Mutating a minibinder against the transcriptional regulator TrmB

Target sequence, from the sugar-specific transcriptional regulator TrmB of Lactobacillaceae: MTEVRMTEVRHQEQLTGIEKRVYESLPIGAANAIKVKDLALQLHVPWRRLYTILHALASRGYLVGSSRTKRGGVFKIQTSSEYWYNVRMLEKNANSYRERANGLRQHERRFE

Starting minibinder, 90 residues: GLTADEILALLDGLTVASARRIARTVAEDPSFTVRQLRRMAGRLMDRRIQIEDELYEHPDGEGADELYDAFAAGYPLLDVILEAIKRAAQ

A model of the two together, with the target as the first chain:
């Protein structure tokens, strides 16, 4: 089963203010991705704050996708392929960071 | 047509041309199992991650435009594979 299951995301908290503006301004689909700095300029928000907001939206289950290629950026996830690719990319990166931390912990006793 | 193993091998070197050939084969051949199709999807996603990492590190490097085109072609190819999984699982 690999179809994106659009399980109803319980948006327990309504989007307000800047969070709503950010989410509603995201272009739909990876082909239309916008650079975070460009979106920040459009919304008159510091780009570092925009990153924090996008991260929070994604963590709450909003369909925020990203690509870091030269032609990439951020977008609303539209298709099953956009969804599963973004999930897999994030999971692979998290595992990579965990493996690096595990490697360093071999020396933990040295630095107790 | 292409076997599942041949498709997996082509996915290691993804191009626009190979993406189109694989998409056609998967869309037209109902004999692939869910397990084979899931393996294709995983291989494709892993290759696309590899391409994205390369483009991030070398955005203007030799062959970057071809890599970007292959990366972009992976979206419709993955959609075809995911749809085939849905049909095979019925």
């Amino acid at each position: 089963m690999t179809e994106v299951r659009m399980t109803e995301v319980r948006h327990q908290e309504q989007l307000t203010g800047i969070e709503k503006r950010v989410y509603e301004s995201l272009p739909i689909g990876a082909a239309n991705a916008i650079k975070v700095k460009d979106l920040a300029l459009q919304l008159h928000v510091p780009w570092r704050r925009l990153y924090t907001i996008l991260h929070a939206l994604a963590s709450r289950g909003y369909l925020v996708g990203s690509s870091r290629t030269k032609r990439g950026g951020v977008f609303k996830i539209q298709t099953s392929s956009e969804y599963w690719y973004n999930v897999r990319m994030l999971e692979k990166n998290a595992n990579s960071y965990r493996e690096r931390a595990n490697g360093l912990r071999q020396h933990e006793r040295r630095f107790e | 047509g292409l076997t599942a193993d041949e498709i997996l091998a082509l996915l290691d070197g993804l191009t626009v041309a190979s993406a189109r050939r694989i998409a056609r084969t998967v869309a037209e051949d109902p004999s692939f199992t869910v397990r084979q199709l899931r393996r294709m999807a995983g291989r494709l996603m892993d290759r696309r991650i590899q391409i994205e990492d390369e483009l991030y590190e070398h955005p203007d490097g030799e062959g970057a435009d071809e890599l970007y085109d292959a990366f972009a072609a992976g979206y419709p190819l993955l959609d075809v594979i995911l749809e085939a999984i849905k049909r095979a699982a019925q």

The site on the target includes a helix bearing Ser80, Ser81, Glu82, Trp84, Tyr85, Arg88, Met89 and Lys92. Nearby are Ala30, the strand residue Ser67 and a positively charged loop running from Arg68 to Arg71. The binder meets this surface with helices 3 and 4 and the loop between them. All complexes here are computer models, and all outcomes are predicted from them rather than measured.

Each mutant is made from, and compared with, the working design, meaning the best design so far. Mutations always refer to the binder.

Problem: How does L55I, in helix 3, affect the starting design?

Solution: Predicted affinity falls sharply. Leu55 rests against target Thr69, whereas the mutant cannot be placed reliably on the target. Isoleucine branches closer to the backbone, which may suit this helical position poorly, but there are no dependable new contacts to confirm that.

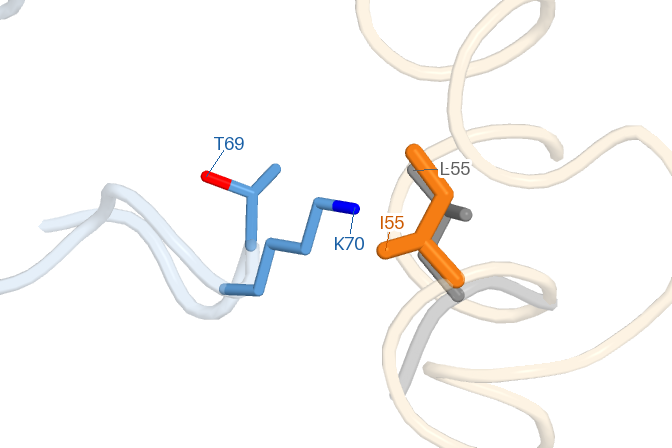
L55I beside target Thr69 and Lys70, with the old side chain gray, the new one orange and target residues blue. Dashes in these pictures mark polar contacts in a single prediction; a bond that most other predictions lack is treated as absent in the text.

Problem: What happens when D53N removes a negative charge from helix 3?

Solution: The mutant ranks lower. Asp53 forms a salt bridge with target Arg68, which Asn53 only grazes. The two side chains are similar in size, so the lost charge is the likely cause.

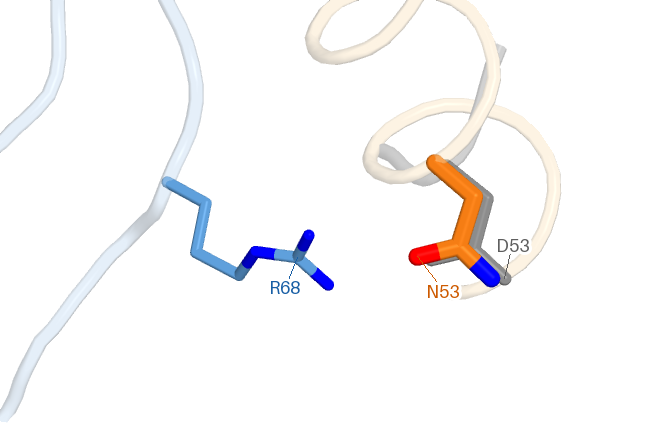
D53N with target Arg68.

Problem: M45V puts a shorter hydrophobic side chain in helix 3. How does it fare?

Solution: The modelled interface deteriorates badly. Met45 lies against target Trp84, Tyr85 and Arg88, and with valine no convincing binding arrangement emerges. Valine probably lacks the reach and flexibility to fit among these large side chains.

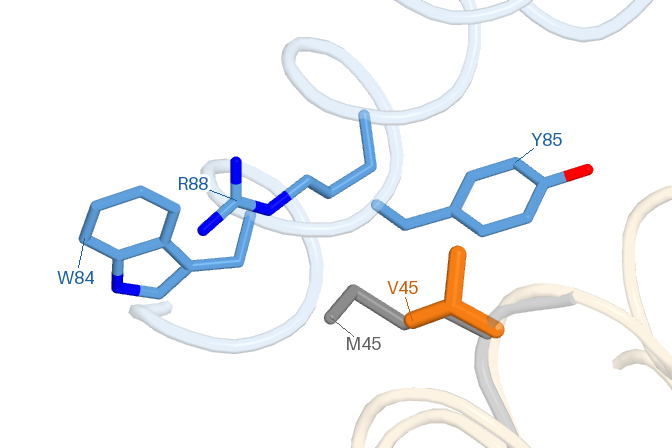
M45V among target Trp84, Tyr85 and Arg88.

Problem: What follows from L78K, which adds a charge to helix 4?

Solution: Predicted affinity decreases greatly. Leu78 contacts target Ser81, while the lysine mutant's position on the target is uncertain. A plausible reason is the cost of partly burying a charge where a nonpolar group sat.

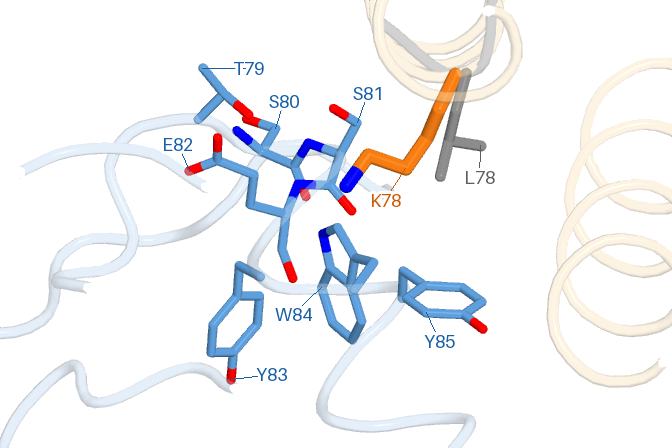
L78K overlaid on the earlier design's pose, near target Ser81, Trp84 and Tyr85.

Problem: D79T exchanges one small polar residue for another in helix 4. What is the result?

Solution: Predicted affinity falls. Asp79 hydrogen-bonds to both the backbone and the side chain of target Ser81, but threonine hardly reaches that serine. Its hydroxyl seems a poor substitute for the carboxylate.

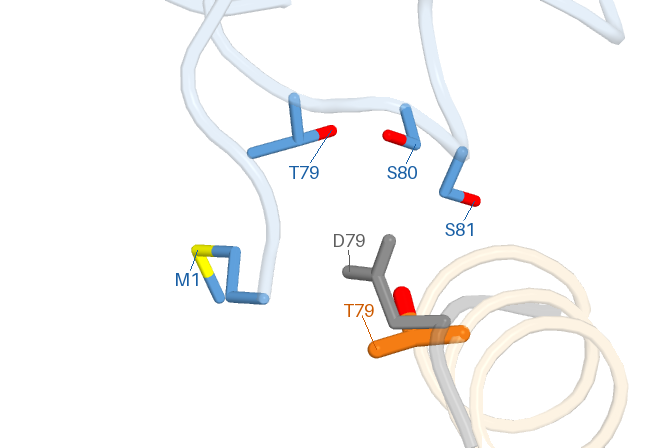
D79T near target Thr79, Ser80 and Ser81.

Problem: How does F71V, also in helix 4, compare with the working design?

Solution: It ranks far lower. The ring of Phe71 meets target Tyr85, and the mutant yields no trustworthy model of the complex. Valine is presumably too small to replace that aromatic packing.

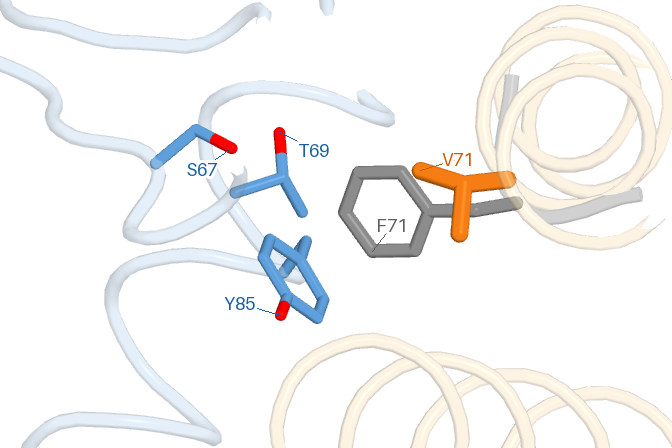
F71V with target Ser67, Thr69 and Tyr85.

Problem: P30K/Y68E/Y75F changes a loop and two positions in helix 4. What is the combined effect?

Solution: The modelled interface improves, and this mutant becomes the working design. Binder position 30 has no lasting target contact before or after. Tyr68 simply leans on target Arg71, whereas Glu68 keeps that contact and hydrogen-bonds to target Thr69 and the backbone of Lys70 and Arg71. Phe75 retains the packing against target Ala30, Ser81 and Glu82 and the hydrogen bond from its own backbone to Ser81, and it also touches Tyr85. Binder Asp46 loses its salt bridge to target Lys92. The new hydrogen bonds could explain the gain, but this mutant alone cannot assign credit.

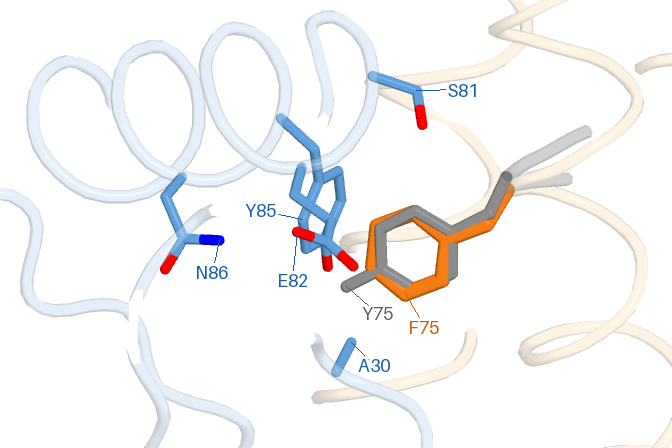
Y75F with target Ala30, Ser81, Glu82 and Tyr85.

Problem: What does E52M, in helix 3, do to the new working design?

Solution: It is predicted to destabilize the complex severely. Glu52 fits against target Ser67 and Thr69 and hydrogen-bonds to Tyr85 and the backbone of Arg68, linking the target's loop and helix. The mutant has no well-defined placement, probably because methionine offers similar length without the carboxylate those bonds need.

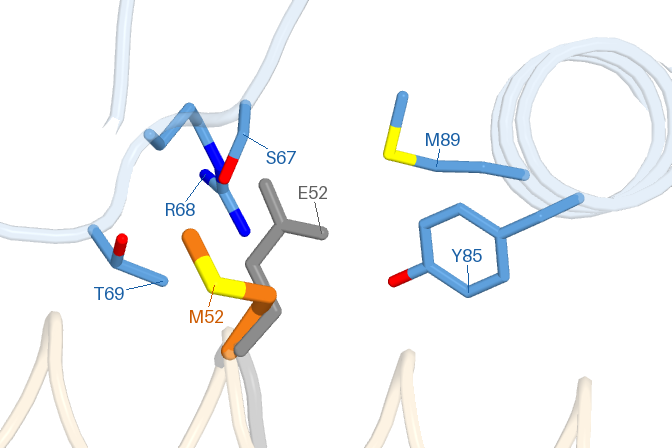
E52M overlaid on the earlier design's pose, with target Ser67, Arg68, Thr69 and Tyr85.

Problem: E68Y restores the starting residue at this helix 4 position. How does the prediction respond?

Solution: Predicted affinity falls steeply. Tyr68 lies against target Thr69 and Arg71 but makes none of glutamate's hydrogen bonds to that loop. Binder Asp69 also loses a salt bridge to target Arg71, and Phe75 loses its backbone bond to target Ser81 and its contact with Tyr85. This single reversal shows that Glu68 matters, probably because a carboxylate suits the backbone NH groups of a positive loop.

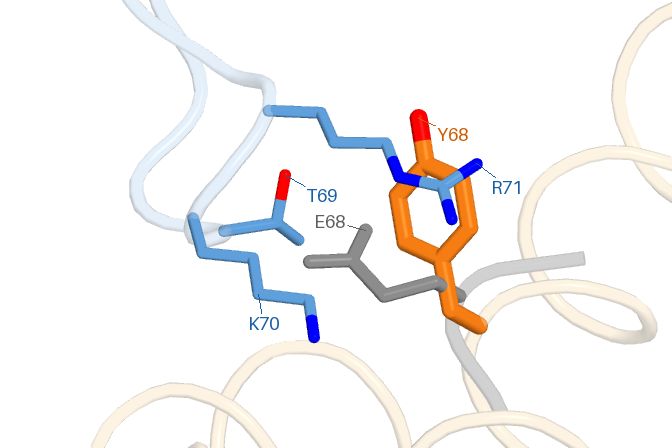
E68Y beside target Thr69, Lys70 and Arg71.

Problem: I49V trims one carbon from a helix 3 side chain. What happens?

Solution: Predicted affinity decreases. Ile49 touches target Tyr85, Arg88, Met89 and Lys92, while Val49 keeps only Tyr85 and Met89. The extra carbon apparently helps it reach the long arginine and lysine side chains.

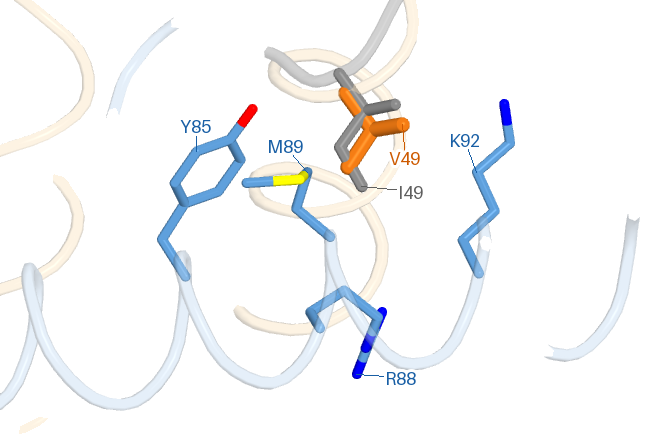
I49V facing target Tyr85, Arg88, Met89 and Lys92.

Problem: Where does A27E/D65E/E68Y, spanning helices 2 and 4, rank?

Solution: It ranks far lower. Neither residue at binder position 27 steadily engages the target, and Glu65 loses the salt bridge that Asp65 makes with target Arg71. Tyr68 again gives up the loop hydrogen bonds for packing, with the same losses at binder Asp69 and Phe75. E68Y alone is enough for a large drop, so the effect of the other mutations is unclear.

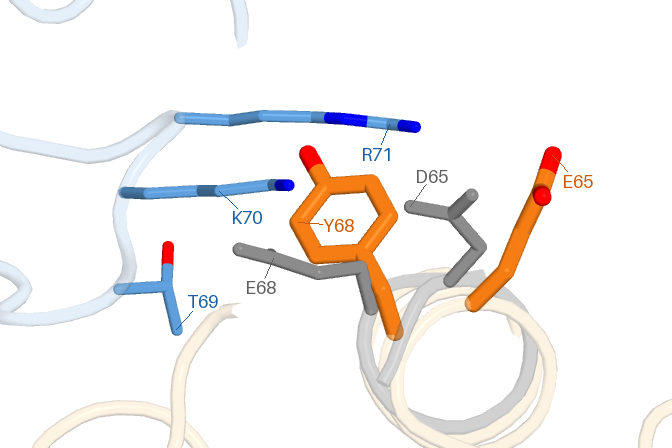
E68Y and D65E with target Thr69, Lys70 and Arg71.

Problem: What is the effect of E68P in helix 4?

Solution: The modelled interface deteriorates greatly, and no reliable bound arrangement is found. Proline cannot reproduce the hydrogen bonds from Glu68 to target Thr69, Lys70 and Arg71, and it may also distort the binder's helix.

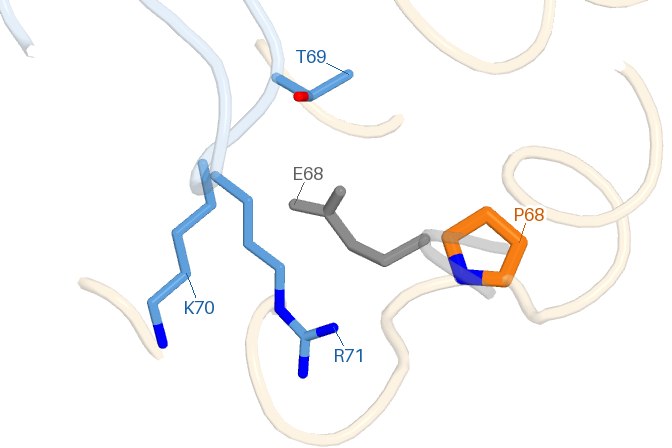
E68P next to target Thr69, Lys70 and Arg71.

Problem: F75Y returns a hydroxyl to a ring in helix 4. How does this mutant fare?

Solution: Predicted affinity rises, and Tyr75 joins the working design. Like phenylalanine, it contacts target Ala30, Ser81 and Glu82 and bonds through its backbone to Ser81. It no longer touches target Tyr85, while binder Phe71 gains contact with target Ser67. The hydroxyl shows no hydrogen bond to the target, so the contacts do not fully explain the gain. The earlier triple mutant seems to have improved despite Y75F.

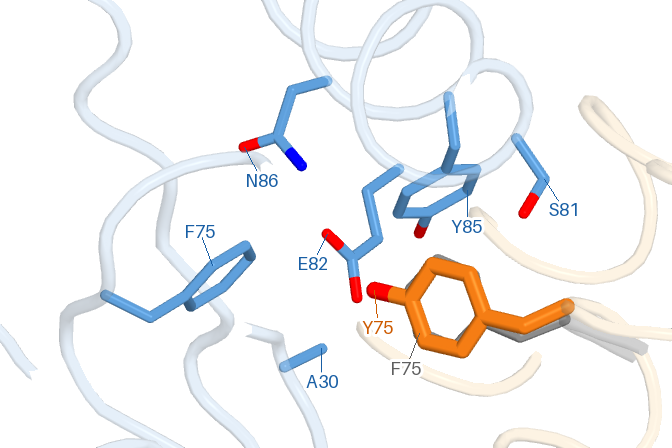
F75Y with target Ala30, Ser81, Glu82 and Tyr85.

Problem: What does R48V/E52L/D65E, across helices 3 and 4, do?

Solution: It is predicted to destabilize the complex strongly. Val48 still touches target Tyr85 but lacks the hydrogen bond made to it by the Arg48 backbone. Leu52 trades all of glutamate's contacts for packing against target Met89, while Glu65 keeps the salt bridge to target Arg71. Binder Phe71 and Tyr75 gain backbone bonds to target Tyr85, but Met45, Ile49 and Phe71 lose contact with target Trp84, Tyr85 and Ser67, respectively. Losing Glu52 is a likely cause, given E52M, though it is not isolated here.

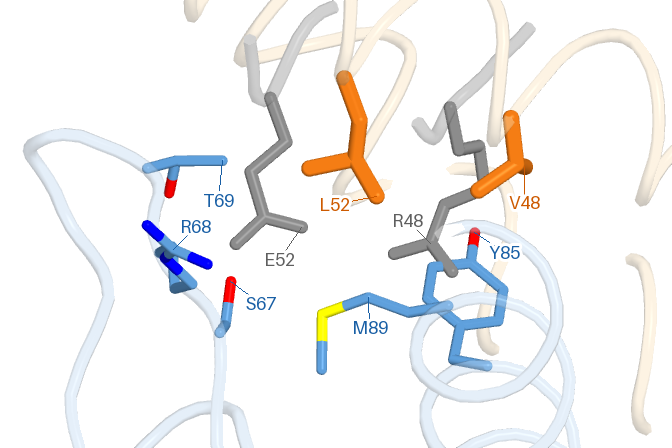
E52L and R48V with target Ser67, Arg68, Thr69, Tyr85 and Met89.

Problem: How does E68Y/Y75F/D79N, all in helix 4, compare?

Solution: Predicted affinity decreases sharply, and the binder's placement becomes too uncertain to read contacts from. The mutant removes the carboxylates that hydrogen-bond to the target's loop and to its Ser81, and it undoes F75Y. Each mutation may contribute, but their shares cannot be separated.

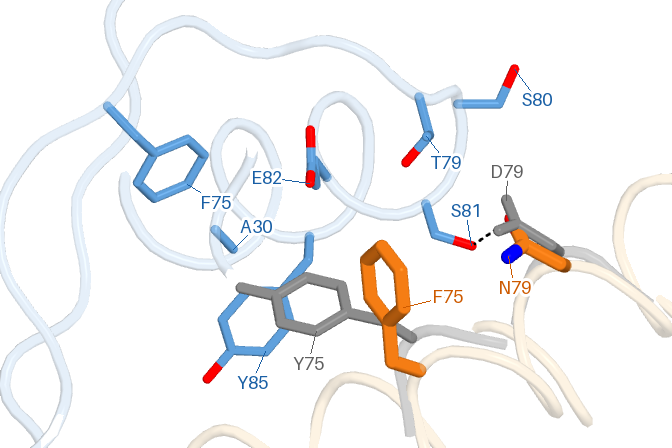
Y75F and D79N near target Ala30, Ser80, Ser81 and Glu82.

Problem: R48E reverses a charge in helix 3. What is the outcome?

Solution: Predicted affinity is essentially unchanged, and the working design keeps Arg48. Glu48 still lies against target Tyr85, though without the backbone hydrogen bond, and binder Tyr75 gains contact with that same tyrosine. A positive charge appears unnecessary here.

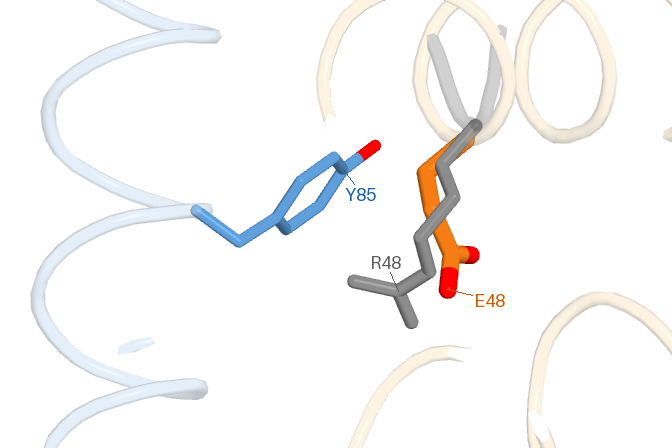
R48E beside target Tyr85.

Problem: What follows from L82T, farther along helix 4?

Solution: The mutant ranks lower. Leu82 nestles against target Ser80, Ser81 and Trp84, whereas Thr82 merely brushes Ser80. The shorter, more polar side chain probably leaves part of the tryptophan's nonpolar surface uncovered.

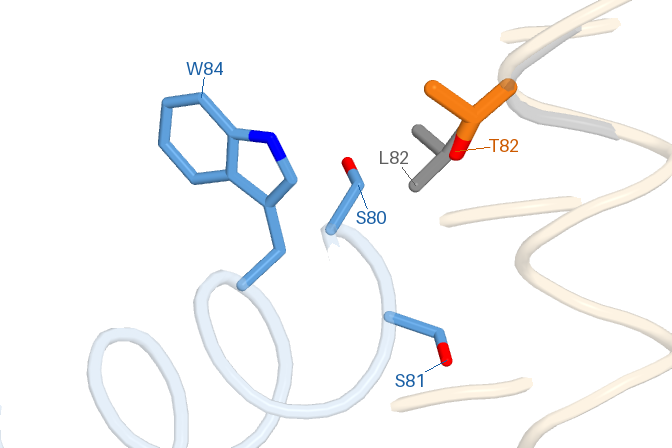
L82T with target Ser80, Ser81 and Trp84.

Problem: R48M places an uncharged side chain in helix 3. How does the prediction respond?

Solution: Predicted affinity increases, and Met48 is carried into the working design. It keeps both the packing and the backbone hydrogen bond with target Tyr85, and binder Tyr75 gains contact with that ring. Glu48 brings the same Tyr75 contact but loses the bond, which Val48 also lacks. A long, flexible, nonpolar side chain may therefore suit the ring best while preserving the backbone geometry.

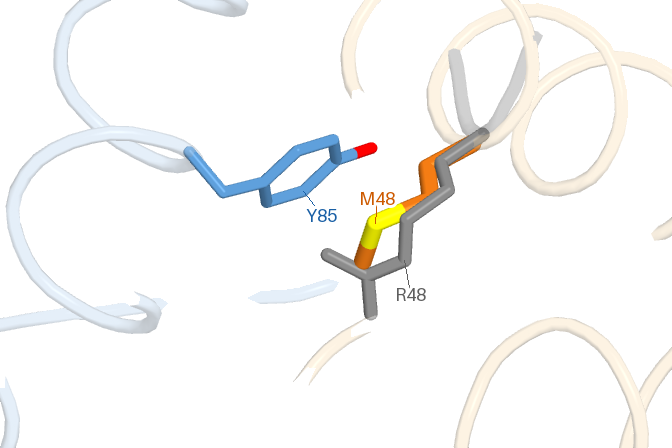
R48M beside target Tyr85.

Problem: What is the effect of E52R/L55I/D69N in helices 3 and 4?

Solution: The modelled interface deteriorates markedly. Arg52 touches target Arg68 and Thr69 but lacks glutamate's hydrogen bonds. Ile55 contacts target Lys70 as well as Thr69, and Asn69 makes a hydrogen bond to target Arg71 in place of a salt bridge. Binder Glu68 gains packing with target Lys70 and Tyr75 a hydrogen bond to target Ser67, while Tyr56 parts from target Arg68. A more positive binder face probably suits this positive loop poorly, although L55I is also harmful alone in the starting design.

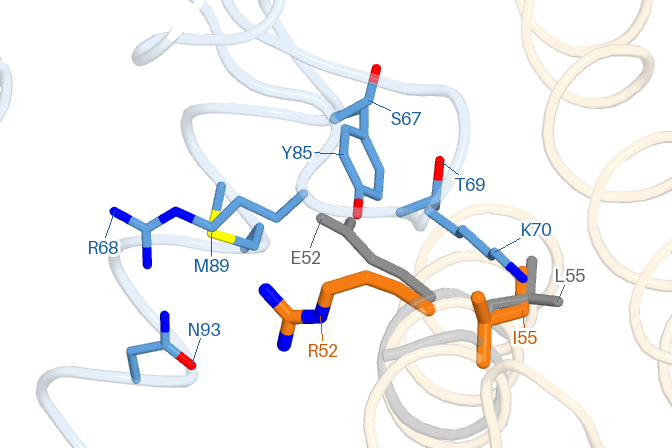
E52R and L55I with target Ser67, Arg68, Thr69, Lys70 and Tyr85.

The best design overall carries P30K/R48M/Y68E and ranks far higher than the start, with a confidently predicted interface.

Its sequence is: GLTADEILALLDGLTVASARRIARTVAEDKSFTVRQLRRMAGRLMDRMIQIEDELYEHPDGEGADELEDAFAAGYPLLDVILEAIKRAAQ

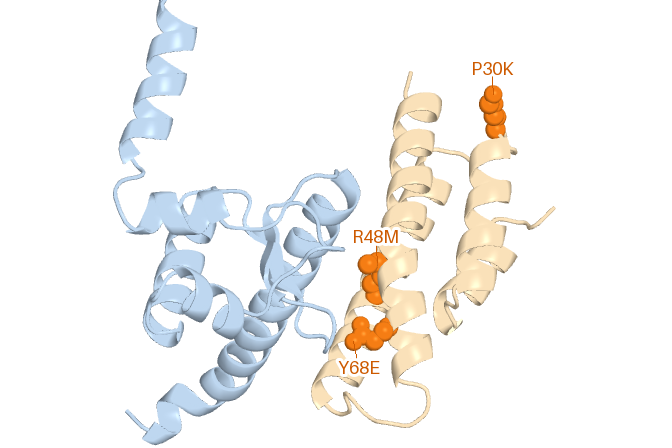
The whole final complex, with the target pale blue, the binder pale orange and the side chains that differ from the start as orange spheres.

The predictions favor a binder that offers acidic side chains to the target's positive loop. Binder Glu52 links that loop to target Tyr85, and Glu68 hydrogen-bonds to target Thr69 and the neighboring backbone. Every mutant that replaces either glutamate ranks far lower. Binder Asp60, Asp65 and Asp69 add salt bridges to target Lys70 and Arg71. Aspartate is also preferred to asparagine at binder position 53 in the starting design, although its salt bridge is absent from the final model.

Against the target's helix, the predictions favor nonpolar binder side chains with enough reach: Met45, Met48, Ile49, Leu78 and Leu82, together with the aromatic Phe71. Many of these gather around target Tyr85 and Trp84. Near target Ser81, they favor tyrosine over phenylalanine at binder position 75 and a hydrogen-bonding aspartate at 79. Binder Lys30 makes no steady target contact and is never tested alone, so its value is unknown.

The mutations to avoid, by these predictions, are those that strip the binder of its hydrogen-bonding carboxylates, shorten the side chains at 45, 49, 71 or 82, put lysine at 78, or replace Leu55 with isoleucine.